Mutating a minibinder against ADP-ribosylarginine hydrolase-like protein 1

The surface covered by the binder was a largely helical stretch of ADP-ribosylarginine hydrolase-like protein 1, with hydrophobic side chains and glycines in the middle and charged residues along the rim. Structures and changes in binding alike were predicted by computer, never measured at the bench.

The target: MSIGMRYWQPERLESLIEVSIECGRMTHNHPTGFLGSLCSALFASYAIQGKPLVQWGRDMLKVIPMAEEYCKKAIRHMAEYQEHWFYFEAKWQFYLEEREIEEDNTNKPNFPDKYDADERDKTYKKWSSEGRGGRRGHDAPMIAYDALLGAGGDWKELCSRAMFHGGESAATGSIAGCLFGLLYGLNNVPKGLYQETELKERLEYLGEKLYKESTKEK

The starting binder, 92 residues long: SRSPKEQFKDGLILMFIMLQSAGFDAEEILLLFSLGVFFLTGDDDDDDDEEEKEYYKKKFKSPKVQKFLKKLSEDDRAALGIPASIPHISSH

This is the structural model for those sequences.
């Protein structure tokens, strides 16, 4: 998330890709993991750029070839990870097709008629290849994105979709929460959650510090 | 429409709330966010920042922080933008 905020400007896309992959490789040496990190960073950048939310998934997939080119130049073991690379792209393409937002002129996501907590938990497990939702690297930002598409500016609904499931709620919830704050701010969030003055001031200091860095030419 | 400066603050606040709701300790979350922000700071002429950068570089190397970083999943560390050389000795 912080990488996407630091390098949010469109002219910083190359830096966003390089830093996201290098940081992701420190934790994941597989394409699904560091591509998930890149996806999360791109979504933060798109939120700050003001891109329509419905476009983020397909715009992210358009960046993947640039990330692949970077990896081929910089990563010695790229051939060993080729199948994991295609796994990420295939999973995201299928998701966008299910939501009917894979084409540039589509702007209304299609959700199942019944999509309550039980149905969402089943769906998240399916995206994770019958594992825990948000566990496979590609699907933490996918769950967060799907939750944002479904909740709009409704904080309570976002929490239900991104946090209250049987999977990796810390990853999915933190991504979704950050993106919601970038998109909608705090107006529709219960004030009791963030009125603690000392913690809020410390977080605002960090946000301002990160913003100051984002205005630098590098 | 809010400025990017206000967006950054709101994003960090709600990310913190979600991690706290997931059971993370408030001071540990703030430490993670501080590490992430100062990892992304460049070398510049601002003397106030240099003391803070050195503090967090030293704190990142401490056994206590390294033990805490190992508790996080790989996806959590990547989502937060934390360098995760484990064991982390050089963070240049």
């Amino acid at each position: 998330m912080s990488i996407g905020m630091r390098y949010w400007q469109p002219e910083r896309l190359e830096s966003l890709i390089e830093v996201s992959i290098e940081c992701g490789r420190m934790t994941h040496n597989h394409p699904t993991g560091f591509l998930g990190s890149l996806c999360s960073a791109l979504f933060a950048s798109y939120a700050i750029q003001g891109k329509p939310l419905v476009q983020w998934g397909r715009d992210m997939l358009k960046v993947i070839p640039m990330a692949e080119e970077y990896c081929k130049k910089a990563i010695r073991h790229m051939a060993e990870y080729q199948e994991h690379w295609f796994y990420f792209e295939a999973k995201w393409q299928f998701y966008l097709e299910e939501r009917e937002i894979e084409e540039d002129n589509t702007n209304k996501p299609n959700f199942p008629d019944k999509y309550d907590a039980d149905e969402r938990d089943k769906t998240y497990k399916k995206w994770s290849s019958e594992g825990r939702g948000g566990r496979r690297g590609h699907d933490a930002p996918m769950i967060a994105y799907d939750a944002l598409l479904g909740a709009g500016g409704d904080w309570k609904e976002l929490c239900s979709r991104a946090m209250f499931h049987g999977g990796e709620s810390a990853a999915t919830g933190s991504i979704a929460g950050c993106l919601f704050g970038l998109l909608y701010g705090l107006n529709n969030v219960p004030k009791g959650l963030y009125q603690e003055t000392e913690l809020k001031e410390r977080l605002e200091y960090l946000g301002e510090k990160l913003y100051k860095e984002s205005t630098k030419e590098k | 429409s809010r400025s990017p400066k206000e967006q950054f603050k709101d994003g960090l606040i709600l990310m913190f709330i979600m991690l706290q709701s997931a059971g993370f300790d408030a001071e540990e979350i703030l430490l993670l966010f501080s590490l992430g922000v100062f990892f992304l700071t460049g070398d510049d002429d601002d003397d106030d920042d240099e003391e803070e950068k050195e503090y967090y570089k030293k704190k990142f190397k401490s056994p206590k922080v390294q033990k805490f970083l190992k508790k996080l999943s790989e996806d959590d560390r990547a989502a937060l933008g934390i360098p995760a050389s484990i064991p982390h000795i050089s963070s240049h």

At each step, a script made mutations in the binder's parent sequence, meaning the best design so far, and the result was ranked against it.

Step 1 was K5→N/D75→Q. In the first helix, K5 lay against target E208 and Y211, while D75, in the fifth, hydrogen-bonded to target H28. The ranking stayed about level, and the parent sequence remained. N5 kept Y211, and Q75 switched to the backbone of target R135, perhaps an even trade.

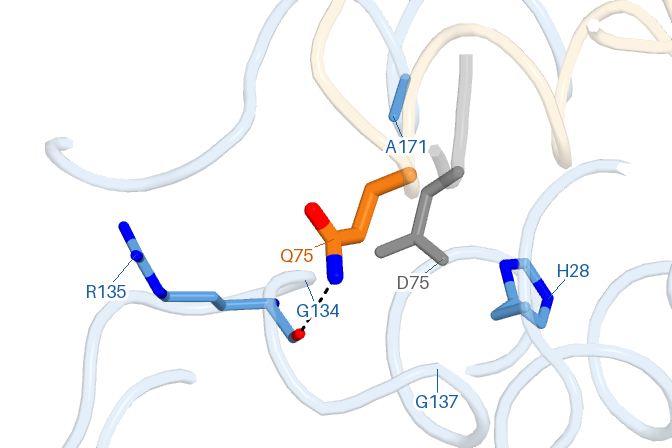
D75→Q near target H28 and R135, with the old side chain gray, the new one orange and target residues blue. Each close-up shows one of several predicted models, with close polar atoms joined by dashes; a bond that most other predictions lack is treated as absent in the text.

Step 2 was L14→A/A22→K/L30→D. In the first helix, L14 touched target W155, G177, F180 and neighbors, and A22 touched target A170. L30, in the second, met target L199, R202 and L203. This gave a predicted gain and became the parent sequence. A14 retained W155 and G177, K22 hydrogen-bonded to target S169, and D30 formed a salt bridge with R202, which binder E27 gave up. Less crowding or better polar pairing could have helped, but no mutation was tested alone.

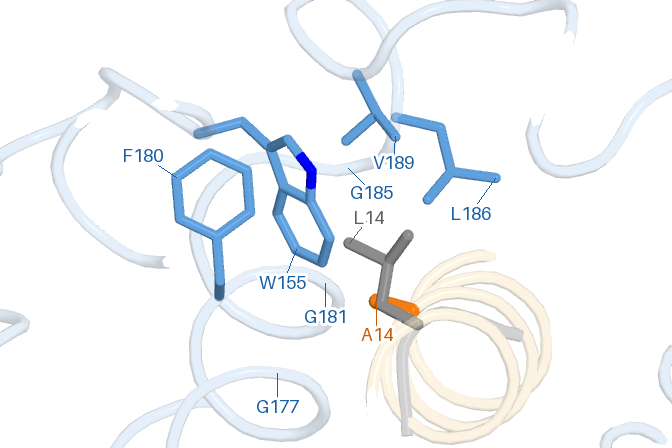
L14→A beside target W155, G177 and F180.

Step 3 tried G11→W/M18→T in the first helix. G11 only grazed target G177, C178, G181 and L182, whereas M18 reached in among target W155, L158, C159 and M163. The predicted loss was large. W11 met target M1, S2 and M5, T18 touched only target S174, and binder A14 lost W155. The bulky ring probably displaced the helix, and threonine was likely too short to replace methionine.

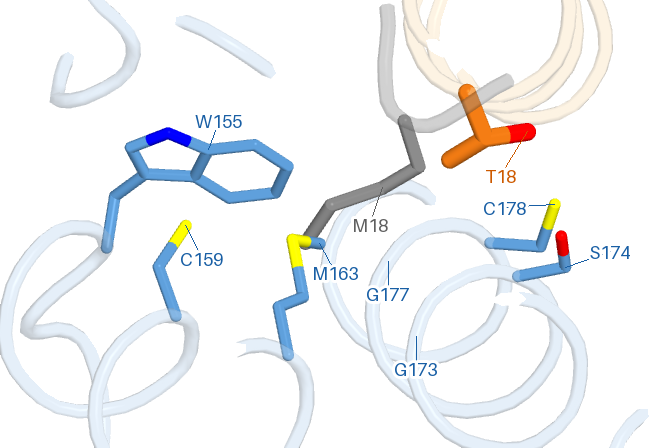
M18→T among target W155, M163 and S174.

Step 4 brought F8→L/Q20→H/E74→K. F8 filled a pocket including target M5, W8, I48, L210 and Y211, Q20 brushed target L193, and E74 hydrogen-bonded to target H28. Predicted binding hardly moved, so nothing was kept. L8 held most of the pocket, H20 made no lasting contact, and K74 still rested against H28. A smaller hydrophobic residue seemed adequate at position 8.

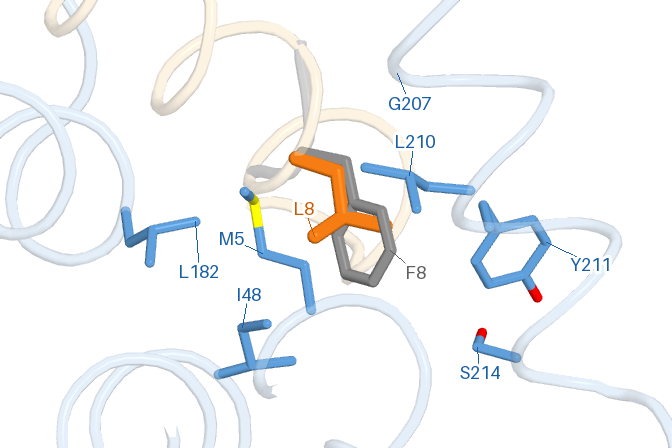
F8→L with target M5, I48, L210 and Y211.

Step 5 was R2→P/E74→D. From the opening loop, R2 hydrogen-bonded to the backbone of target G181, L182 and L183, while E74 bonded to target H28. The design ranked about the same and was set aside. D74 held H28 through its backbone, but P2 lost contact altogether, suggesting that the arginine's bonds were dispensable.

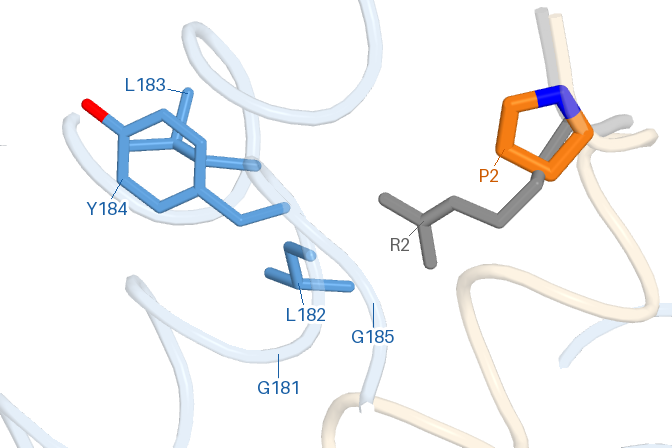
R2→P near target G181, L182 and L183.

Step 6 combined G42→T/D76→E/H92→Q. G42, in the loop after the second helix, skimmed target E213. D76 bonded to the backbone of target A171, near target E168, and the terminal H92 touched target K218. This one ranked lower. T42 and Q92 had no stable partners, and E76 lost the bond while staying near E168's negative charge. Any of these could have been responsible.

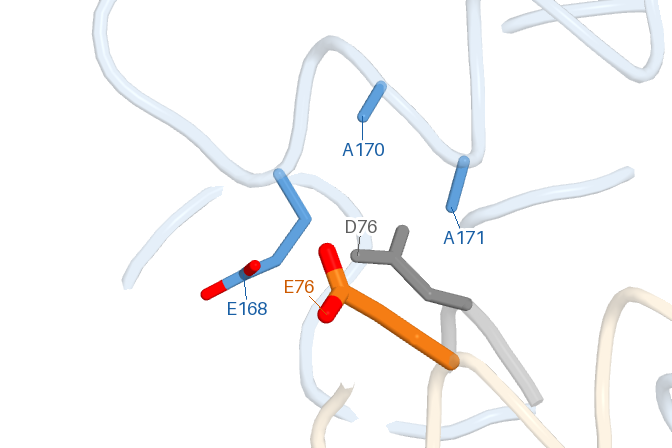
D76→E beside target E168 and A171.

Step 7 was F8→M/F33→V/P83→K. F8 occupied its pocket, F33 in the second helix leaned on target L203, and the loop residue P83 lay on target C23. A predicted loss followed. M8 preserved nearly the whole pocket, V33 touched target L203 and L206, and K83 came away from the surface. Since the pocket had accepted leucine, the smaller side chain at 33 or the lost proline seemed likelier causes.

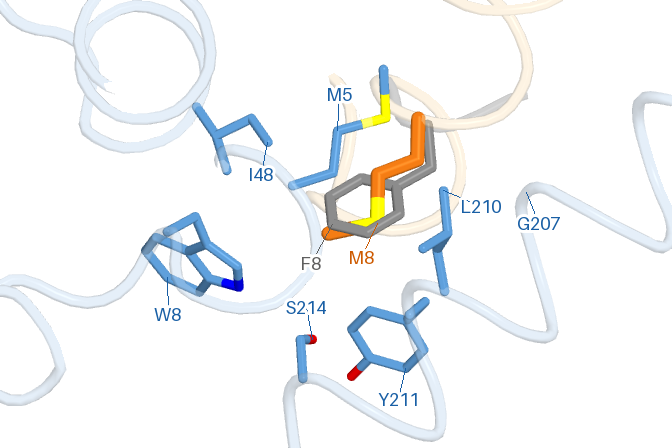
F8→M with target M5, W8, I48 and Y211.

Step 8 made F16→L/I17→H, midway along the first helix. F16 covered target T197, L199 and L203, and I17 met target W155, L193 and Y194. The pair ranked below the parent sequence. L16 no longer reached T197, and H17 exchanged L193 and Y194 for target V189. A polar ring probably suited this greasy patch poorly, though the smaller leucine may also have mattered.

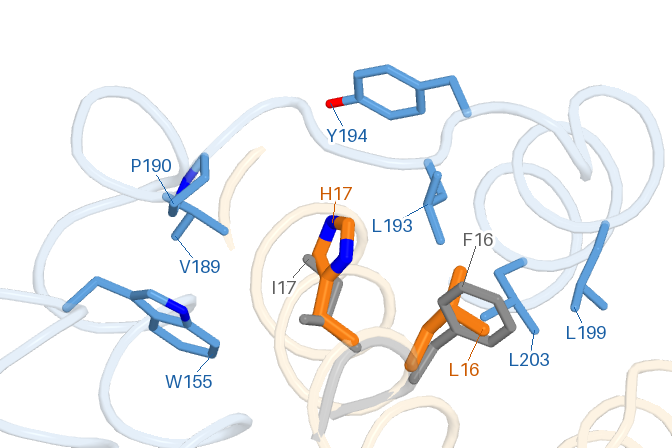
F16→L/I17→H near target W155, L193, Y194 and L199.

Step 9 was G42→P/D49→K. G42 sat at the edge of target E213, and D49, in the third helix, formed a salt bridge with target K209. The outcome was a predicted loss. P42 still only grazed E213, while K49 put a positive charge beside K209. Repulsion was a plausible cause, as was stiffening a glycine loop.

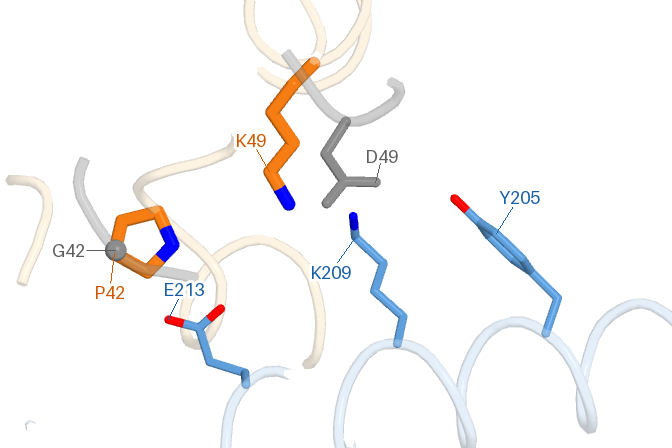
G42→P/D49→K by target K209 and E213.

Step 10 tried F8→M/K9→R/I17→F. F8 sat in its pocket, K9 paired with target E208, and I17 touched target W155, L193 and Y194. There was no clear change in rank, and the parent sequence stood. M8 kept most of the pocket, R9 lost the salt bridge, and F17 retained isoleucine's partners while adding target V189. Positions 8 and 17 apparently accepted different hydrophobic shapes.

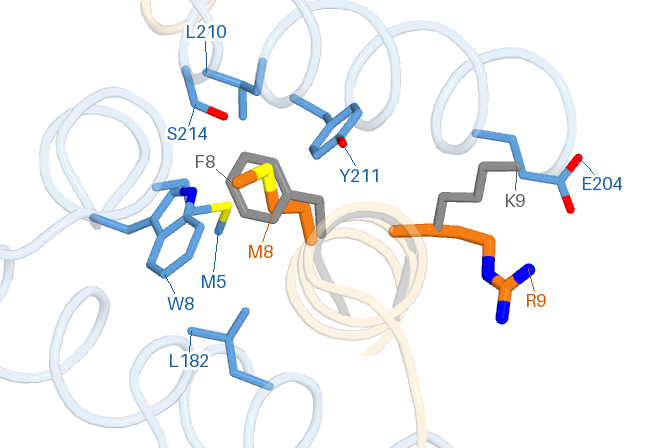
F8→M/K9→R near target M5, W8, E204 and Y211.

Step 11 paired F16→L/P83→K. F16 lay over target T197, L199 and L203, and P83 against target C23. The design ranked lower. L16 again fell short of T197, and K83 scarcely reached C23. Each mutation had now appeared in two losses, casting suspicion on both without separating them.

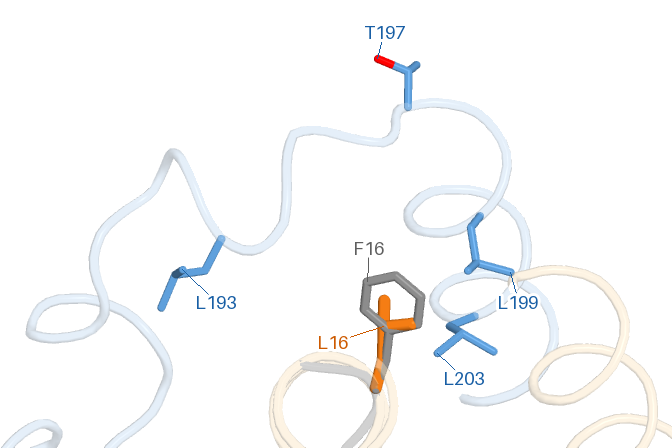
F16→L beside target T197, L199 and L203.

Step 12 was G11→Y/A26→L/D75→Y. G11 faced target G177 and G181, and A26 touched target E198 and L199. D75 now lay against target R136, near the negative target D139. The design ranked far lower. Y11 hydrogen-bonded to target S2, L26 kept L199, and Y75 reached target A140, A171 and I175. As with tryptophan at 11, however, binder D10, L12 and A14 lost contacts, suggesting that a ring there pried the helix from its seat.

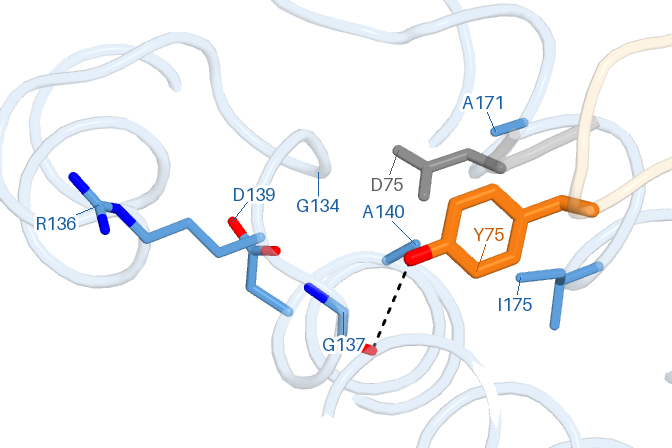
D75→Y among target R136, D139, A140 and I175.

Step 13 made R2→Y/D49→P. R2 bonded to the target backbone from G181 to L183, and D49 paired with target K209. This produced a large predicted loss. Y2 still bonded to the target backbone, at G181 and G185, but P49 lost all contact. Since position 2 had tolerated proline, the likelier cause was P49, which removed the salt bridge and may have disrupted the third helix.

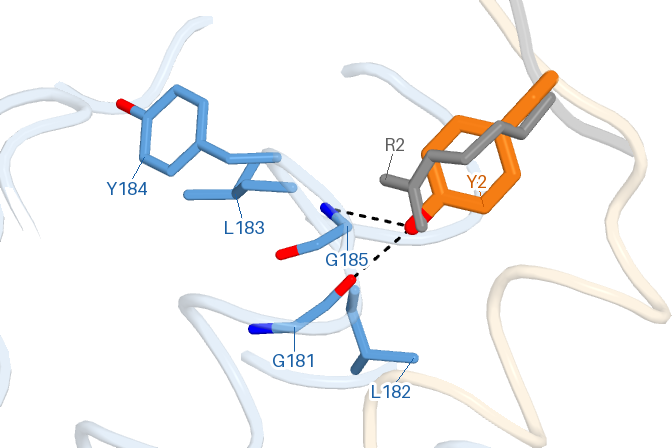
R2→Y near target G181, L182 and G185.

Step 14 was T41→I/D75→A. The loop residue T41 touched target E213, and D75 sat by target R136 and D139. The result ranked higher and became the parent sequence. I41 lay against target K209 as well as E213, and A75 touched target E168. Isoleucine may have covered the carbon stems of those long side chains, and alanine may have eased repulsion. Neither was isolated, and the other uncharged replacements at 75 had come with no gain.

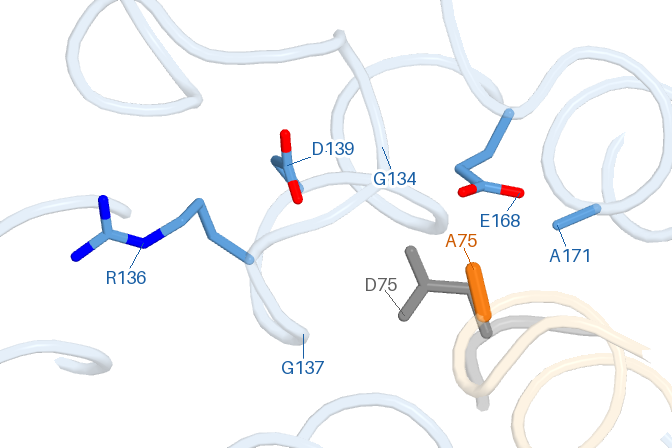
D75→A near target R136, D139 and E168.

Step 15 tried I17→L/E52→F/P87→T. I17 met target W155, L193 and Y194, E52 in the third helix bonded to target R202 and Y205, and P87 touched target C23. Predicted binding was essentially unchanged, so the parent sequence stayed. L17 kept W155 and L193, T87 lost contact, and F52 lay against target Y205, L206 and K209. Hydrophobic contact perhaps made up for the lost polar bonds.

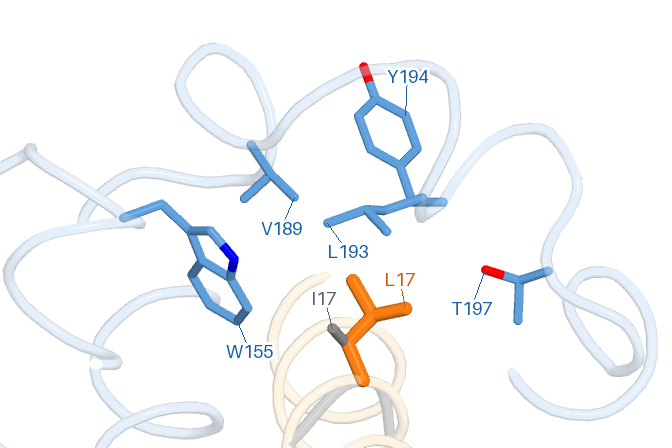
I17→L beside target W155, L193 and Y194.

Step 16 was K5→E/F39→W. K5 touched target Y211 and formed a salt bridge with target E208, while F39, in the second helix, had no consistent partner. The ranking held roughly steady, and neither mutation was kept. E5 faced E208's matching charge, and W39 reached target I3, V19 and C23. The effects may have cancelled, or both may have been small.

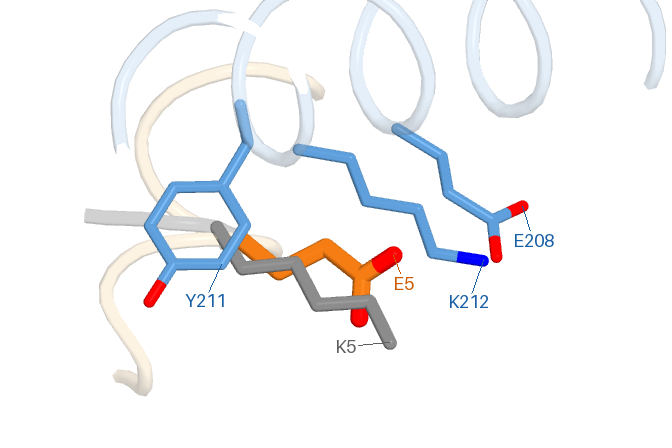
K5→E near target E208 and Y211.

Step 17 combined M18→L/F38→L/A79→P. M18 filled the pocket by target W155 and M163, F38 touched target L206, and A79 met target A171 and I175. It ended in a predicted loss. L18 no longer reached target L158 or C159, L38 lost contact, and P79 kept alanine's partners. Shorter reach could explain this, as could a proline in the fifth helix.

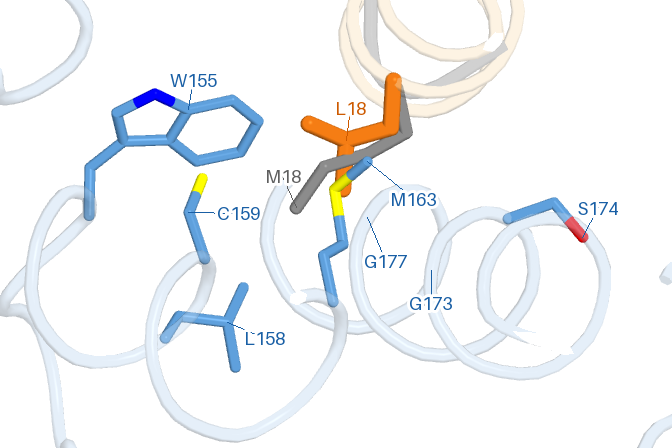
M18→L among target W155, L158, C159 and M163.

The best design was therefore that of step 14, carrying L14→A/A22→K/L30→D/T41→I/D75→A. It ranked far higher than the start, with a confidently predicted interface.

Its sequence: SRSPKEQFKDGLIAMFIMLQSKGFDAEEIDLLFSLGVFFLIGDDDDDDDEEEKEYYKKKFKSPKVQKFLKKLSEADRAALGIPASIPHISSH

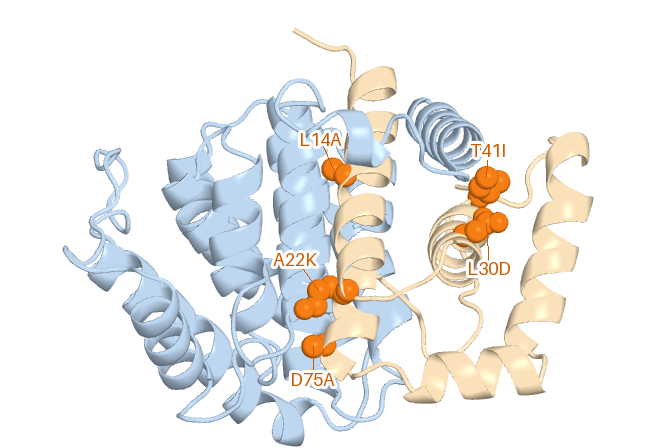
The final complex, with the target pale blue, the binder pale orange and side chains that differ from the start as orange spheres.

So what did this target want? The predictions favored a closely seated first helix, with glycine at binder position 11 and room for alanine at 14. Around those sat hydrophobic side chains: phenylalanine, leucine or methionine at 8, phenylalanine at 16, isoleucine, leucine or phenylalanine at 17, and a long methionine at 18. The second helix added F33, V37 and F38 over target L203 and L206.

At the rim, the favored binder offered K22 to target S169, acidic D30 and D49 to target R202 and K209, I41 to target K209 and E213, and a small, neutral A75. Positions 2, 5 and 74 looked more forgiving. The predictions argued most strongly against aromatic rings at 11 and proline at 49, and also against lysine at 49 or 83, histidine at 17, shortening 16 or 18, and replacing G42. Because the mutations always came in groups, each preference remained an inference.